Substitutions in a minibinder against PqqD

The target was coenzyme PQQ synthesis protein D (PqqD) from Actinomycetes.

Target sequence: MERIEVDLHDRGNAAVLRLPPRRFPGVLIQGDSLSVLREDVELVRAALRAGDLVTAREWADHLGAELDALLGHYVAVLDRDGITLPFVRPPPPPGPTAGPAPDWAGDGG

Starting binder sequence: SLLIQAIAFMEEKFKEDIEKLVEKYGEKSMTQLKSAVKLAAMDVVREARKRAEEKGLEVEEITSEMVQEVVEENGPKFWKKHKKELLEFLNQ

Here is the predicted structure of the unmutated complex.
């Protein structure tokens, strides 16, 4: 086991922190949350194998919204702390109705 | 997205039950509880699609009111189904 100090930019379920060797902060994804992300991909794949494109799109849109919320949270934290993004600023998500945000993002945006 | 809308309606309808589960099982329950909600919400979407087909409507013509109606009428059944599986996991 190794113990290190980190720069903590946001506390919570999807913490934003920088590990010292890294230049930019990362997002901490809990193992159970990671398993659910994988499950969402598998639900898309299963629907595609069954030829059910409508169900596949619904799962894909849900997964996309979860990832958009997580990335939006990361961007908001870095903007707040005055840190340059390590990627091209993403366009706004496509505009369906406002869906629920994942808990990882903190308050709803 | 119909699923995103259904999740929101199911979370609101079962808010108190969800809050009680969080109180009883704490942080351990949160990820699996959200998974149960989204699976129940997909059951809502499938039922809304079935009703739309019976009326000769396309998927794109399904309104939020139709989704809400399914949540009111069938939401308890769908939630009970997925809550049972969640509780079996949490009580291991």
């Amino acid at each position: 086991m190794e113990r290190i100090e980190v720069d903590l930019h946001d506390r919570g379920n999807a913490a934003v922190l920088r590990l010292p060797p890294r230049r930019f902060p990362g997002v901490l994804i809990q193992g159970d949350s990671l398993s659910v992300l994988r499950e969402d991909v598998e639900l898309v794949r299963a629907a595609l194998r069954a030829g059910d494109l409508v169900t596949a799109r619904e799962w894909a849109d849900h997964l996309g919204a979860e990832l958009d919320a997580l990335l939006g949270h990361y961007v908001a934290v870095l903007d707040r702390d005055g840190i340059t993004l390590p990627f091209v600023r993403p366009p706004p998500p496509p505009g369906p109705t406002a869906g629920p945000a994942p808990d990882w993002a903190g308050d709803g945006g | 997205s119909l699923l995103i809308q259904a999740i929101a309606f199911m979370e609101e309808k079962f808010k108190e039950d969800i809050e009680k589960l969080v109180e009883k099982y704490g942080e351990k329950s949160m990820t699996q509880l959200k998974s149960a909600v989204k699976l129940a919400a997909m059951d809502v979407v499938r039922e809304a699609r079935k009703r739309a087909e019976e009326k000769g409507l396309e998927v794109e013509e399904i309104t939020s009111e139709m989704v809400q109606e399914v949540v009111e009428e069938n939401g308890p059944k769908f939630w009970k189904k997925h809550k049972k599986e969640l509780l079996e996991f949490l009580n291991q």

Every structure and every effect on binding described here was computed, not measured.

1. The first round tested M42F in binder helix 2, where Met42 rested against the target's Thr55 and Trp59. The substitution was computed to be strongly unfavorable, leaving the starting design as the incumbent. No reliable binding mode emerged, perhaps because a rigid ring could not fit where flexible methionine had.

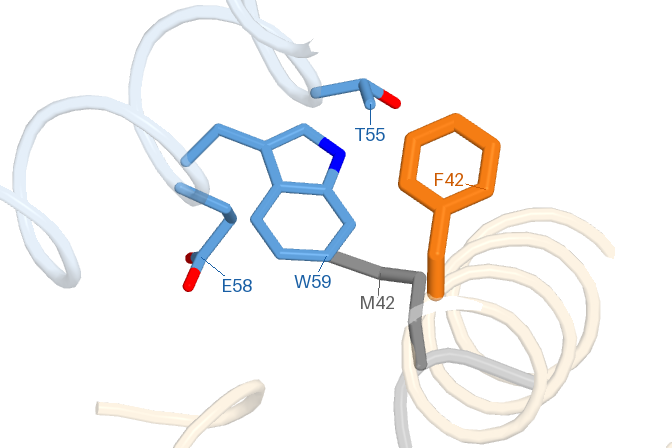
M42F near target Thr55, Glu58 and Trp59, with the old side chain in gray, the new one in orange and target residues in blue. Each close-up shows one of several predicted models, with close polar atoms joined by dashes; the text counts only contacts that most of the models share.

2. T31K replaced a helix 2 threonine that hydrogen-bonded to target Asp32 and touched Val36. The computed effect was unfavorable, and the incumbent stayed. The variant could not be placed with confidence. Despite the nearby acid, a long lysine may have suited this spot less than a compact polar residue.

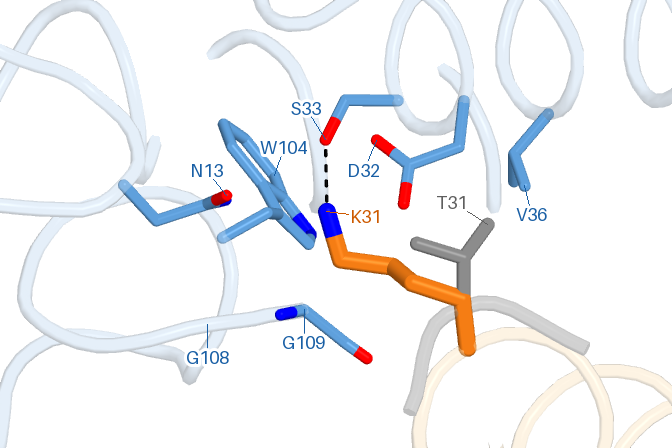
T31K with target residues including Asp32, Ser33 and Val36.

3. In L39F, the helix 2 residue exchanged was a leucine whose only partner was target Trp59. This was computed to be strongly favorable, and the variant became the incumbent. Phe39 kept Trp59 and also reached target Glu39 and Leu43, while binder Leu2 gained packing against target Glu58. The larger ring probably covered nonpolar surface that leucine had left open.

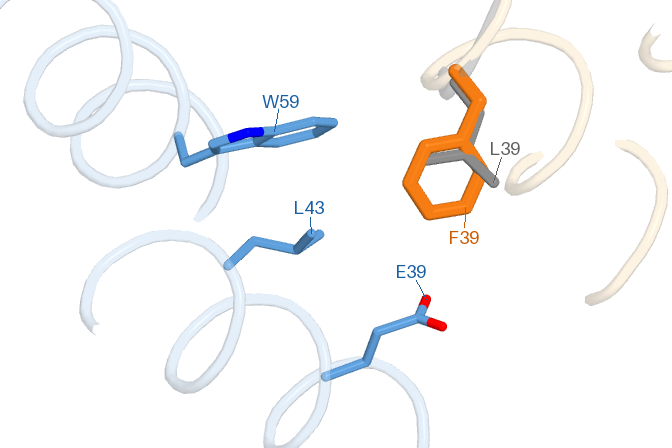
L39F with target Glu39, Leu43 and Trp59.

4. L2K altered the start of helix 1, where Leu2 lay against target Glu58 and hydrogen-bonded to it through the backbone. The result was computed to be highly unfavorable, so Leu2 was retained. No dependable complex was modelled. Lysine offers the same backbone and a complementary charge, which suggested that leucine's nonpolar side chain mattered.

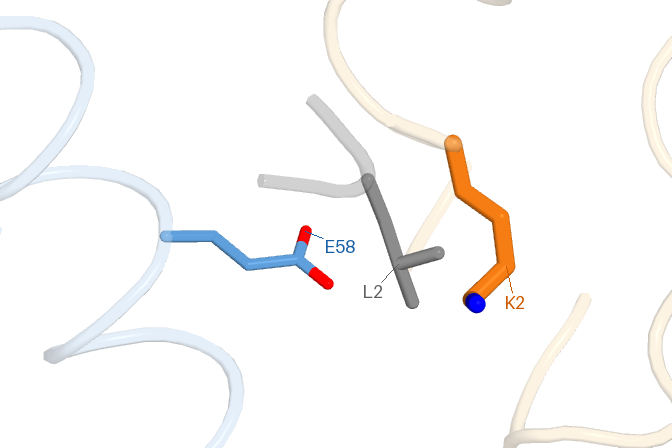
L2K beside target Glu58.

5. T31Y changed the threonine that, in the incumbent, touched and hydrogen-bonded to target Asp32. It was computed to be unfavorable and was set aside. Tyr31 lay against target Ser35 and Val36 and hydrogen-bonded to Glu39, and binder Ile4 picked up target Ala65. These additions apparently did not make up for losing the short-range fit with Asp32.

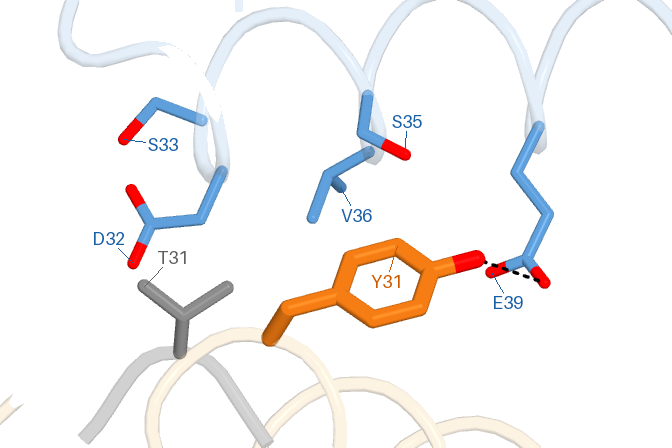
T31Y with target Asp32, Ser33, Ser35, Val36 and Glu39.

6. M42A shortened the binder methionine lying on target Trp59 to a methyl group. The prediction was strongly unfavorable, and the incumbent stood. The binder had no well-defined position on the target, plausibly because alanine was too short to cover the tryptophan ring.

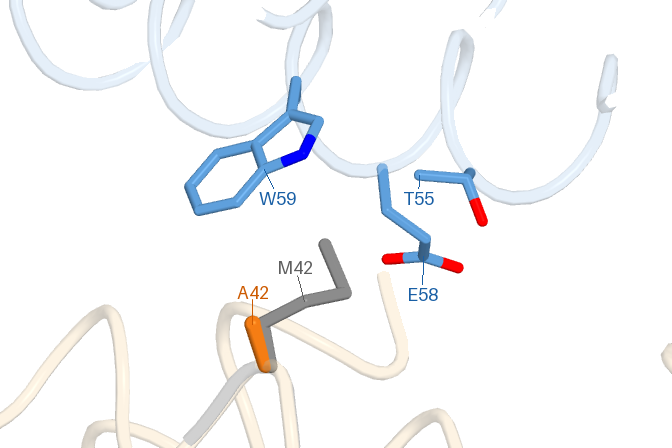
M42A overlaid on the earlier design's pose, with target Thr55, Glu58 and Trp59.

7. M42I put a branched nonpolar residue in place of the same methionine against target Trp59. This too was computed to be strongly unfavorable and was dropped. Again there was no trustworthy arrangement to inspect. Hydrophobicity alone seemed insufficient, and methionine's unbranched reach may have been what counted.

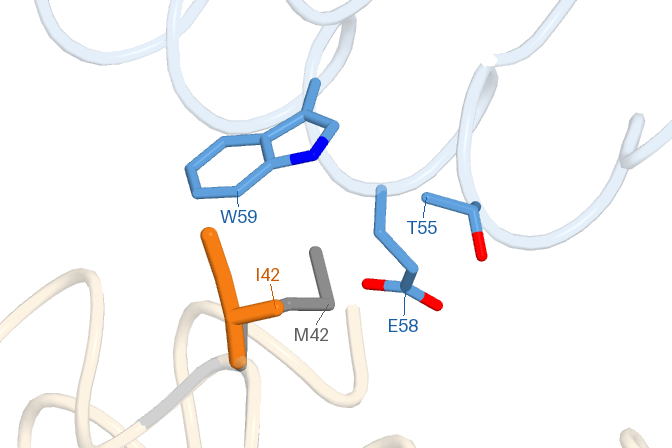
M42I overlaid on the earlier design's pose, with target Thr55, Glu58 and Trp59.

8. At the binder's N-terminus, S1N replaced a serine that hydrogen-bonded to target Glu58 and contacted Asp61. Computed to be very unfavorable, it was not carried forward. The modelled complex was too uncertain to interpret, though the longer amide may have failed to reproduce the hydroxyl's hydrogen-bond geometry.

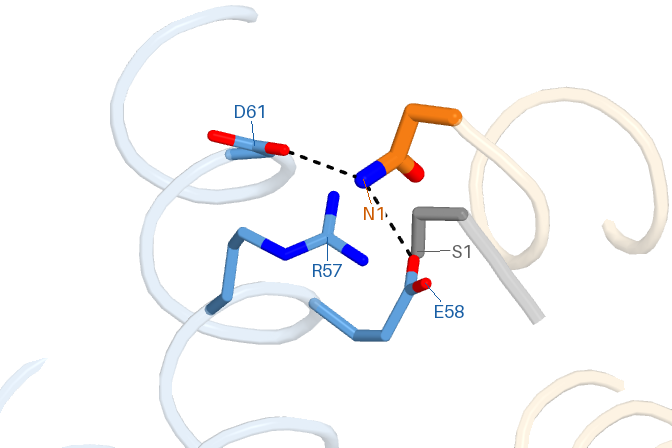
S1N with target Arg57, Glu58 and Asp61.

9. K38M removed the charge of a helix 2 lysine that formed salt bridges with target Glu39 and Asp40 and leaned on Trp59. The substitution was computed to be strongly unfavorable, so lysine remained. No convincing placement was found. Methionine can mimic lysine's hydrocarbon stem but cannot pair with acids, which was the likely cost.

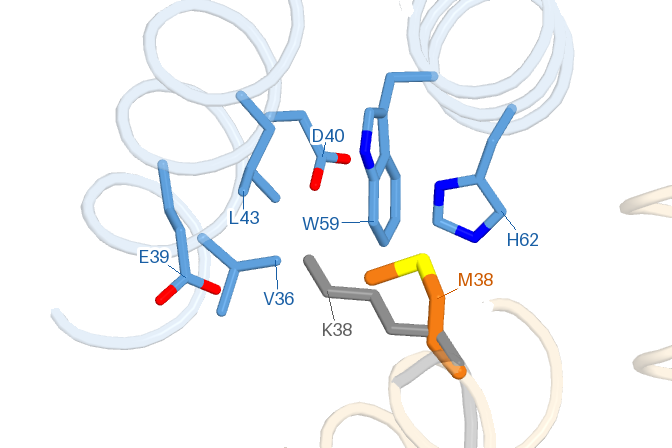
K38M overlaid on the earlier design's pose, with target residues including Glu39, Asp40 and Trp59.

10. M42F was tested again, now alongside binder Phe39, with Met42 contacting target Trp59. The computed outcome was once more strongly unfavorable, and the incumbent held. The binding mode was unresolved. With aromatic, small and branched replacements all faring badly, the site appeared to need methionine's particular shape.

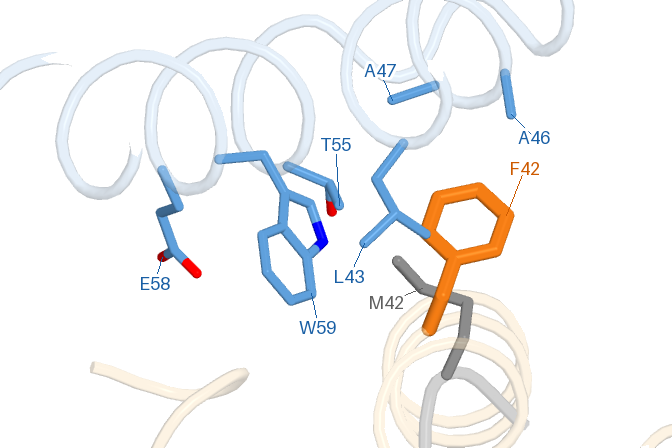
M42F with target residues including Leu43, Thr55 and Trp59.

11. L2R + T31Y changed both the leucine on target Glu58 and the threonine bonded to target Asp32. Together they were computed to be unfavorable, and neither was kept. Arg2 preserved the backbone hydrogen bond but lost the packing, while Tyr31 touched target Asp32 and Val36 without a hydrogen bond. Binder Val45 also met target Glu58. Either substitution could have contributed, although T31Y had already been unfavorable alone.

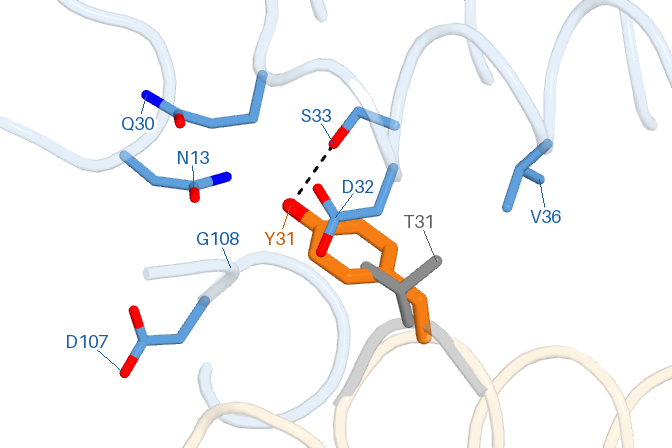
T31Y from the paired substitution, with target residues including Asp32, Ser33 and Val36.

12. S35R lengthened a helix 2 serine that only grazed target Glu39. This round was computed to be favorable and gave a new incumbent carrying L39F + S35R. Arg35 lay along Glu39 and formed a salt bridge with it, while binder Lys38 lost its own bridge to that residue. Giving target Glu39 and Asp40 separate positive partners was a likely source of the gain.

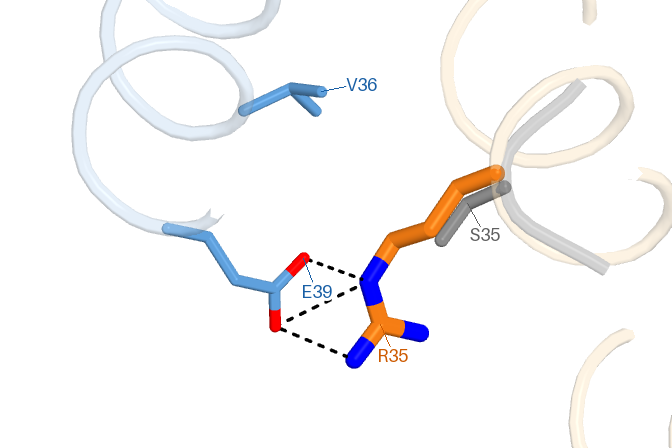
S35R with target Val36 and Glu39.

13. E58S + K84E changed the binder's own Glu58, in a loop, and Lys84, in helix 3, neither of which had a stable contact with the target. The pair was computed to be roughly neutral and was not adopted. The new residues also stayed off the interface, consistent with that outcome. Elsewhere, binder Lys38 gained contact with target His62, and binder Ser1 lost contact with target Asp61.

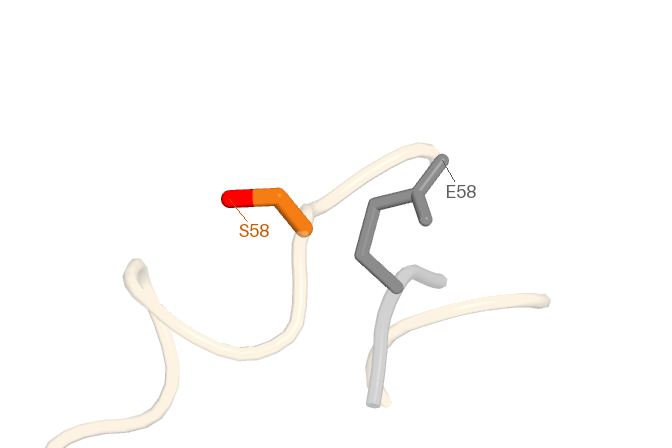
E58S on the binder, with no target residue near enough to draw.

14. V59E introduced an acid at a binder loop valine that sat against target Val54. The change was computed to be unfavorable, and valine was kept. Glu59 still touched Val54, but a charged group was probably a poorer partner for that nonpolar side chain.

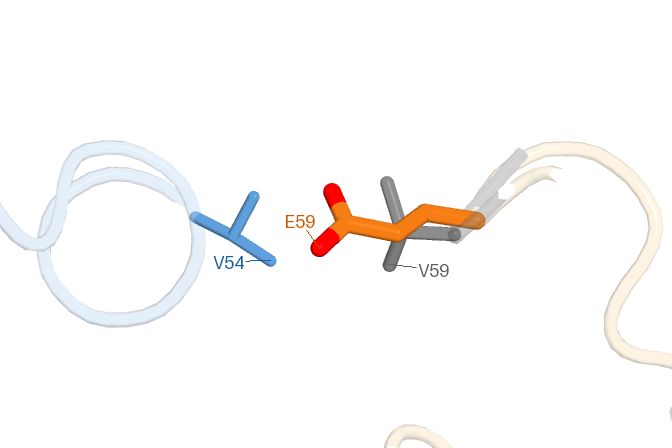
V59E beside target Val54.

15. I18L + K28D combined a helix 1 position lacking any persistent target contact with a helix 2 lysine that only brushed target Asp32. The combination was computed to be favorable, and both substitutions entered the incumbent. Leu18 remained off the interface and Asp28 still only skimmed Asp32, although binder Glu11 now met target Trp104. These contacts did not clearly explain the gain, and neither substitution was tested alone.

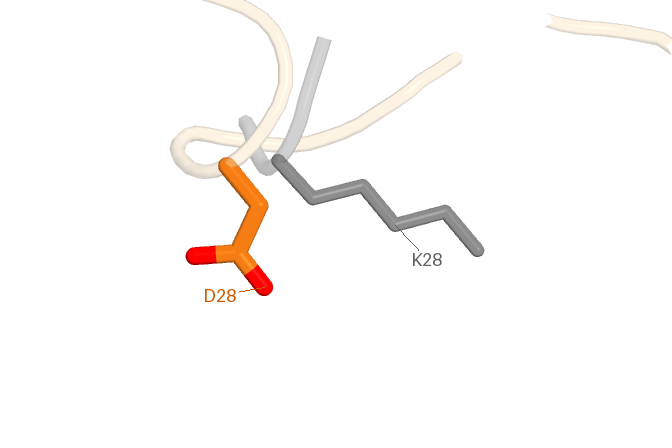
K28D on the binder, with no target residue near enough to draw.

16. A8D placed a charge at a helix 1 alanine that made no lasting contact with the target. Its computed effect was about neutral, leaving the incumbent unchanged. Asp8 likewise found no regular partner, and binder Ile4 lost its contact with target Asp61, apparently at little cost.

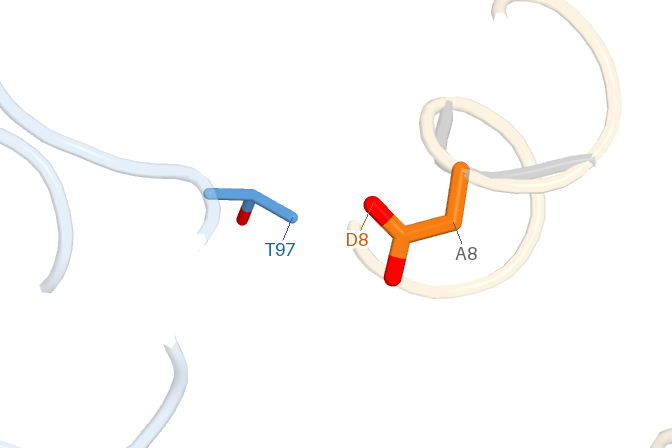
A8D with target Thr97, the old binder overlaid on the new pose.

The best design overall was the incumbent from round 15, carrying I18L + K28D + S35R + L39F. It was computed to be strongly favorable relative to the start, and its interface was modelled with confidence.

Final binder sequence: SLLIQAIAFMEEKFKEDLEKLVEKYGEDSMTQLKRAVKFAAMDVVREARKRAEEKGLEVEEITSEMVQEVVEENGPKFWKKHKKELLEFLNQ

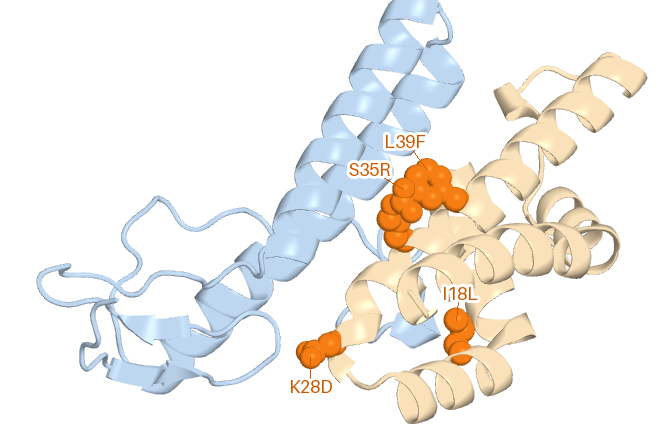
The whole final complex, with the target in pale blue, the binder in pale orange and side chains that differ from the start as orange spheres.

The predictions favored a binder that surrounded target Trp59 with well-fitted side chains: Leu3, the stem of Lys38, a phenylalanine at 39 that also reached target Leu43, and a flexible methionine at 42. Beside this patch they favored long, positive residues, with Arg35 paired to target Glu39 and Lys38 to target Asp40.

At the edges, the preferred binder held target Glu58 through a small Ser1, a nonpolar Leu2 and the backbone at the start of helix 1. It kept a compact Thr31 near target Asp32, Ser33 and Val36, and a nonpolar Val59 on target Val54. Binder Arg49 bonded to target Asp52 and Thr55, but was never varied. The predictions argued against replacing Met42 with alanine, isoleucine or phenylalanine, neutralizing Lys38, enlarging position 1 or 31, and placing a positive charge at 2 or a negative one at 59.